The target is ribonuclease H from the Bacteroidota/Chlorobiota group, an enzyme that cleaves the RNA strand of RNA–DNA hybrids. The site combines helices bearing aromatic, aliphatic and charged side chains with neighboring, largely polar loops.

Target sequence: MGDKLEAYTDGTSLGNPGPGAFSIILIYERAPIVLSRAFRKTTNNRMELMAVVETLNFCKNNNIKYVKIYTDSQLVAKAINEGWLERWNRNGWKTSAKQNVMNIDLWKQFLHYRNFVQPEILWVPGHSGNTYNEKADKIAKQKAKEDAIEIDYGFEQEHISFFD

Starting minibinder, 85 residues: QSFSDKEQQQFVEYFIADYLEKNPNATKEQLVEFLIKNFGPLFADPSFVDLLLAFVFAEEKTDEAAKEMSQAMLSQIKKVRKEQQ

All structures and binding effects here come from prediction, not from laboratory measurement. Each round makes substitutions in the incumbent, the best binder so far.

## Round 1

Problem: What do E13D in helix 1 and A66E in helix 4 do?

Solution: Predicted affinity is far lower, and the variant cannot be placed reliably. The shorter aspartate may lose E13's hydrogen bond to target T95, or glutamate may crowd target A97 and K98, where A66 rests. Neither is kept.

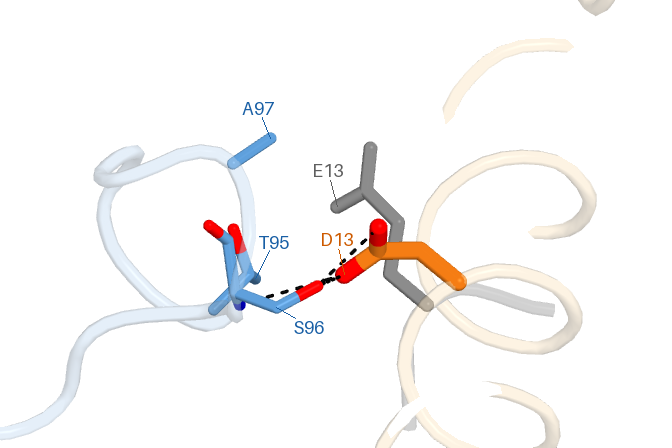
E13D near target T95, S96 and A97, with the old side chain gray, the new one orange and target residues blue. The close-ups each come from a single predicted structure, whose polar contacts are dashed; only those that persist from model to model count as bonds in the text.

## Round 2

Problem: How do S2K in the opening loop and Q10A in helix 1 fare?

Solution: They are strongly disfavored by the calculation and dropped, with no dependable binding mode. Binder S2 only grazes the target, whereas Q10 hydrogen-bonds to the backbone of target N100 and M102. Losing that amide is the likelier cause.

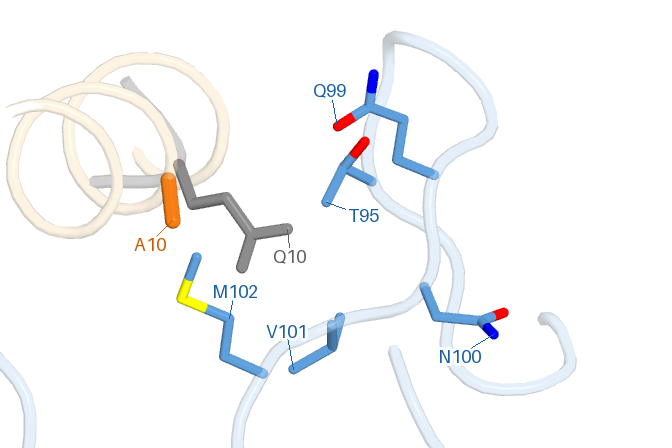
Q10A, overlaid on the earlier pose, near target T95, N100 and M102.

## Round 3

Problem: What follows from F11L and D18Q, both in helix 1?

Solution: The variant scores far below the incumbent, which stays, and its placement is uncertain. Leucine may underfill F11's space against target Q74, L75 and W84, while neutral glutamine cannot keep D18's salt bridge to target R87.

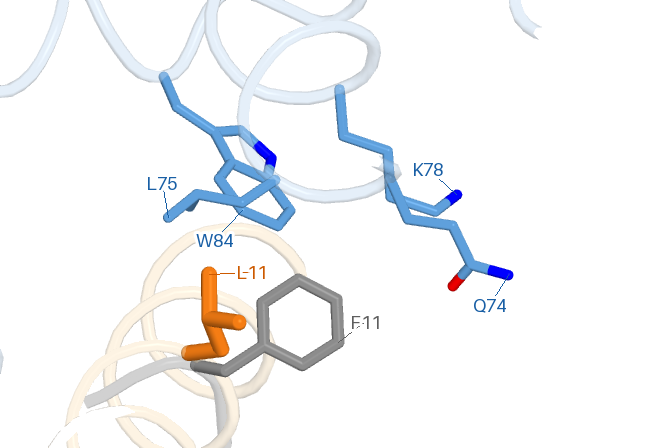
F11L, overlaid on the earlier pose, near target Q74, L75, K78 and W84.

## Round 4

Problem: How does F15M in helix 1 do with S70R in helix 4?

Solution: Predicted affinity is about unchanged, so the incumbent remains. Methionine lies against target K78 and W84 as phenylalanine does, while arginine gives up S70's hydrogen bond to target Q99. Both the ring and that bond seem dispensable.

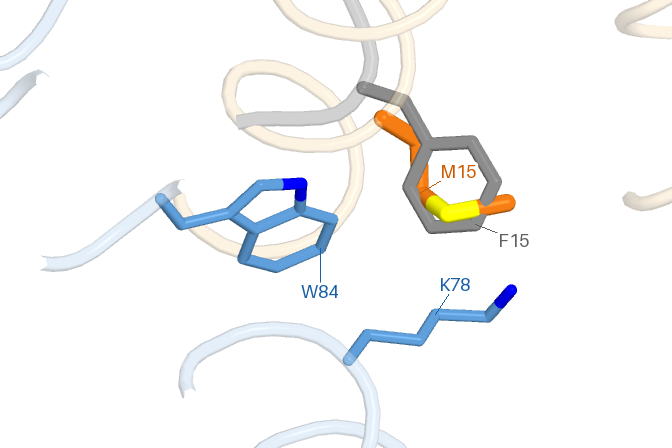
F15M beside target K78 and W84.

## Round 5

Problem: What is the effect of Q10L and E21A in helix 1?

Solution: The predicted effect is strongly negative, no trustworthy pose emerges, and both are discarded. Leucine approximates glutamine's size but cannot hydrogen-bond to the target backbone, and alanine removes salt bridges to target R87 and R90. Either loss could be responsible.

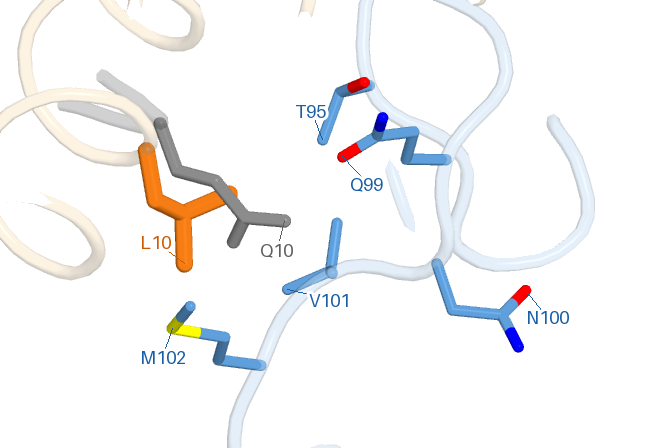
Q10L, overlaid on the earlier pose, near target T95, N100 and M102.

## Round 6

Problem: What happens when F15M accompanies A17E in helix 1?

Solution: Predicted affinity is higher, and this variant becomes the incumbent. Where alanine merely brushes target R87, glutamate forms a salt bridge and also hydrogen-bonds to the side chain and backbone of target S96, though binder D18 loses its own bridge to R87. Since binder M15 just preserves existing contacts, E17 probably drives the gain.

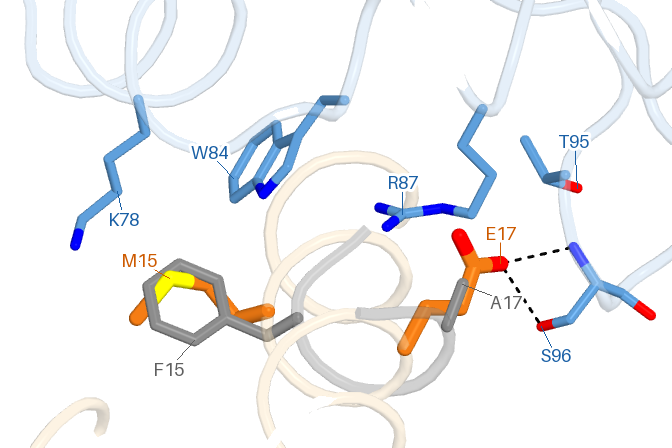
A17E and F15M with target K78, W84, R87 and S96.

## Round 7

Problem: How does F11L fare alongside D63T in helix 4?

Solution: The pair is inferior by the score and is dropped. Leucine retains target L75 and W84 but misses Q74 and K78, and threonine forfeits a salt bridge to target K98. Binder Q10 also loses its backbone hydrogen bonds, so several losses may contribute.

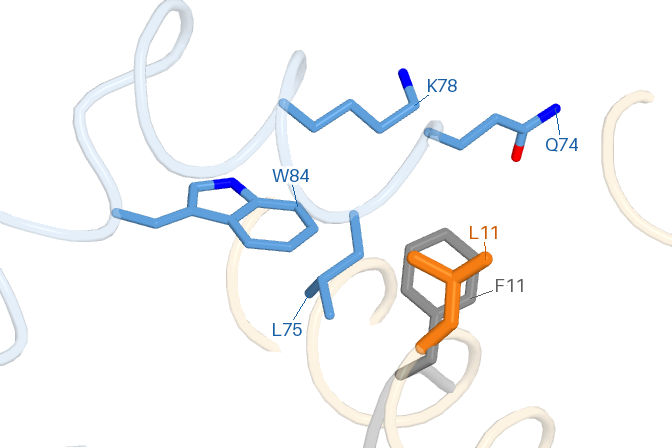
F11L among target Q74, L75, K78 and W84.

## Round 8

Problem: What comes of Q9H and E17T in helix 1?

Solution: The variant scores below the incumbent and is set aside. Binder position 9 makes no lasting contact either way. Threonine still hydrogen-bonds to target S96 but loses that residue's backbone and the bridge to target R87, suggesting that glutamate's reach and charge matter.

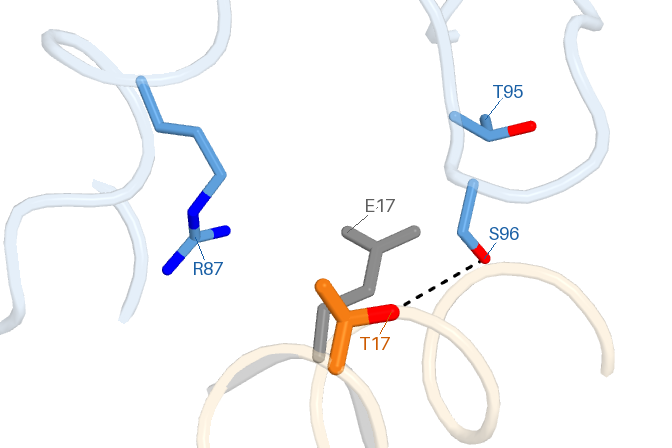
E17T near target R87, T95 and S96.

## Round 9

Problem: How do E13L and Y14F in helix 1 compare with the incumbent?

Solution: They are favored by the calculation and carried forward. Phenylalanine keeps tyrosine's contacts with target L75, W84, W88 and V101 and adds T95, while binder position 13 stays peripheral. This largely nonpolar pocket may prefer a ring without a hydroxyl, although neither substitution is tested alone.

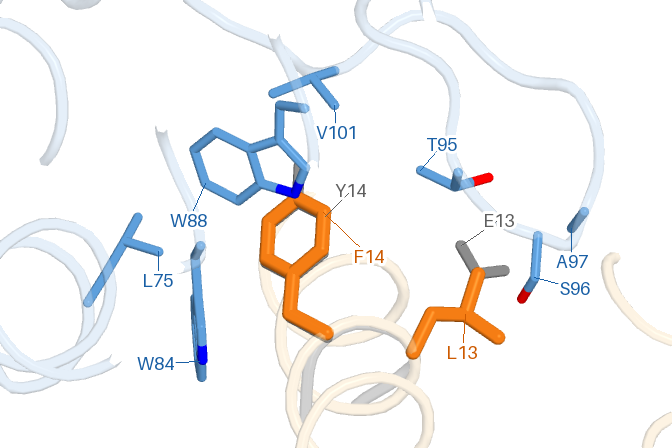
Y14F and E13L with target L75, W84, W88, T95, A97 and V101.

## Round 10

Problem: What do S2Q in the opening loop and D18S in helix 1 change?

Solution: The predicted effect is roughly neutral, and neither is adopted. Binder position 2 still only skims the target. Serine keeps aspartate's hydrogen bond and packing with target W84 and removes a like charge near target E82, without evident net benefit.

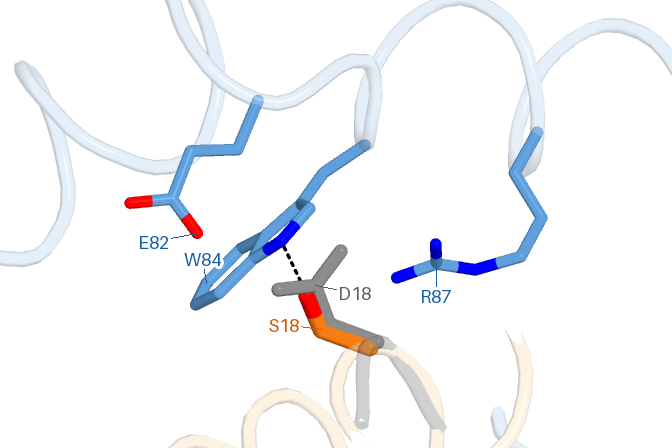
D18S beside target E82, W84 and R87.

## Round 11

Problem: What results from M15L in helix 1 and E59D in a loop?

Solution: Predicted affinity is much lower, so the incumbent stands. Leucine still meets target K78 and W84, and binder position 59 has no stable contact before or after. Binder K61 loses a backbone hydrogen bond to target K98, but the contacts do not explain so large a drop.

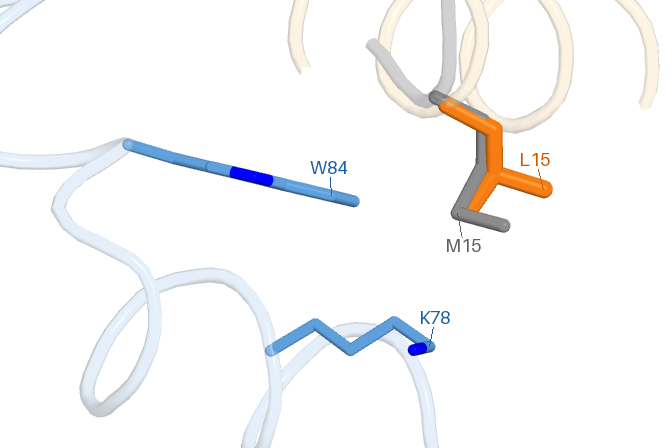
M15L against target K78 and W84.

## Round 12

Problem: Where do F3V and L13V in helix 1 leave the design?

Solution: It scores about level with the incumbent, which is retained. Binder V3 trades target N45 and L75 for N16, P17 and T43, including a main-chain hydrogen bond with N16, and binder V13 settles against target A97. These contacts may offset the lost bulk.

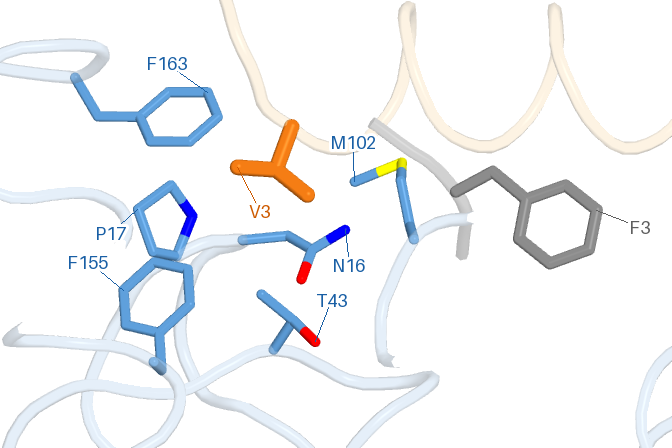
F3V, with the old binder overlaid on the new pose, near target N16, P17 and T43.

## Round 13

Problem: How do V56F in helix 3 and S70A in helix 4 fare?

Solution: The variant is superior by the score and becomes the incumbent. Phenylalanine reaches target S96, whereas valine makes no persistent contact, and alanine surrenders the hydrogen bond to target Q99. Added packing against this loop plausibly outweighs that loss.

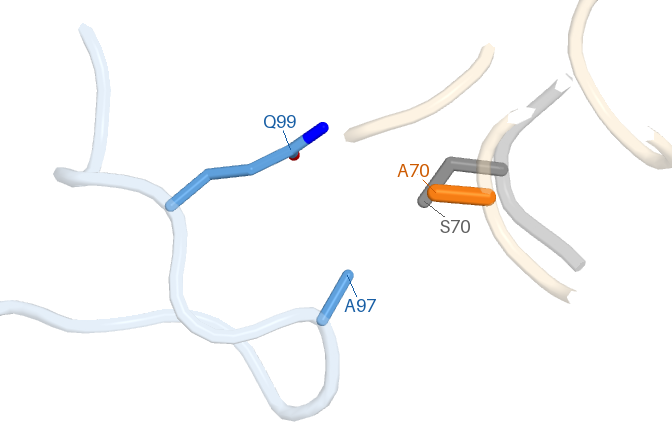
S70A near target A97 and Q99.

## Round 14

Problem: What follows from Q9K and Q10S in helix 1?

Solution: The calculation strongly disfavors them, and neither is kept. Lysine preserves the hydrogen bond to target Q99. Serine, however, loses glutamine's packing against target T95 and V101 and its bonds to the backbone of N100 and M102, probably because it is too short.

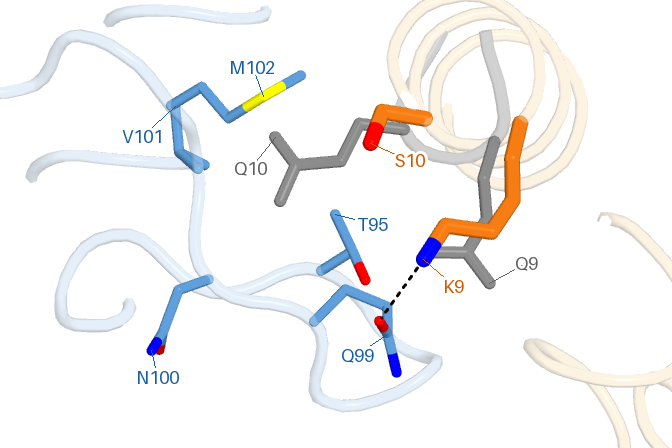
Q10S and Q9K with target Q99, N100, V101 and M102.

## Round 15

Problem: What do F11A in helix 1 and F55I in helix 3 do?

Solution: The variant scores far below the incumbent and is discarded. Alanine loses target Q74, L75, K78 and W84, and isoleucine loses target S96. Vacating the broad patch under binder F11 is probably the larger cost.

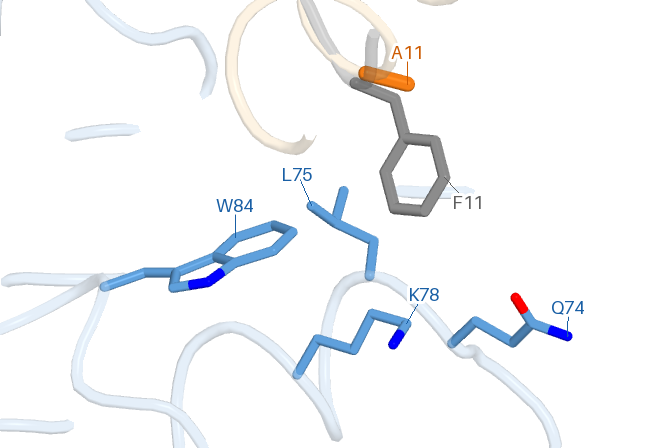
F11A near target Q74, L75, K78 and W84.

## The resulting design

The best design comes from round 13, carries E13L, Y14F, F15M, A17E, V56F and S70A, and scores far above the start with a confidently predicted interface.

Final sequence: QSFSDKEQQQFVLFMIEDYLEKNPNATKEQLVEFLIKNFGPLFADPSFVDLLLAFFFAEEKTDEAAKEMAQAMLSQIKKVRKEQQ

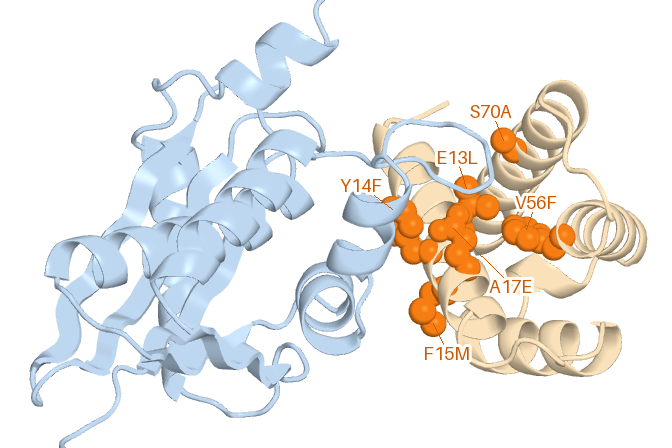
The final complex, with the target pale blue, the binder pale orange and side chains that differ from the start as orange spheres.

The predictions favor an interface carried by binder helix 1, though paired substitutions make each assignment an inference. They favor glutamine at position 10 to bond with the target's loop backbone, phenylalanines at 11 and 14 around target L75 and W84, methionine or phenylalanine at 15, and glutamate at 17 beside target S96 and R87. Binder E21 complements the target's arginines, and rings at 55 and 56 cover target S96.

Binder positions 2, 3, 13, 18 and 70 tolerate some variation. The predictions argue against replacing Q10 with a short or nonpolar residue, shrinking F11 or E17, and placing leucine at 15.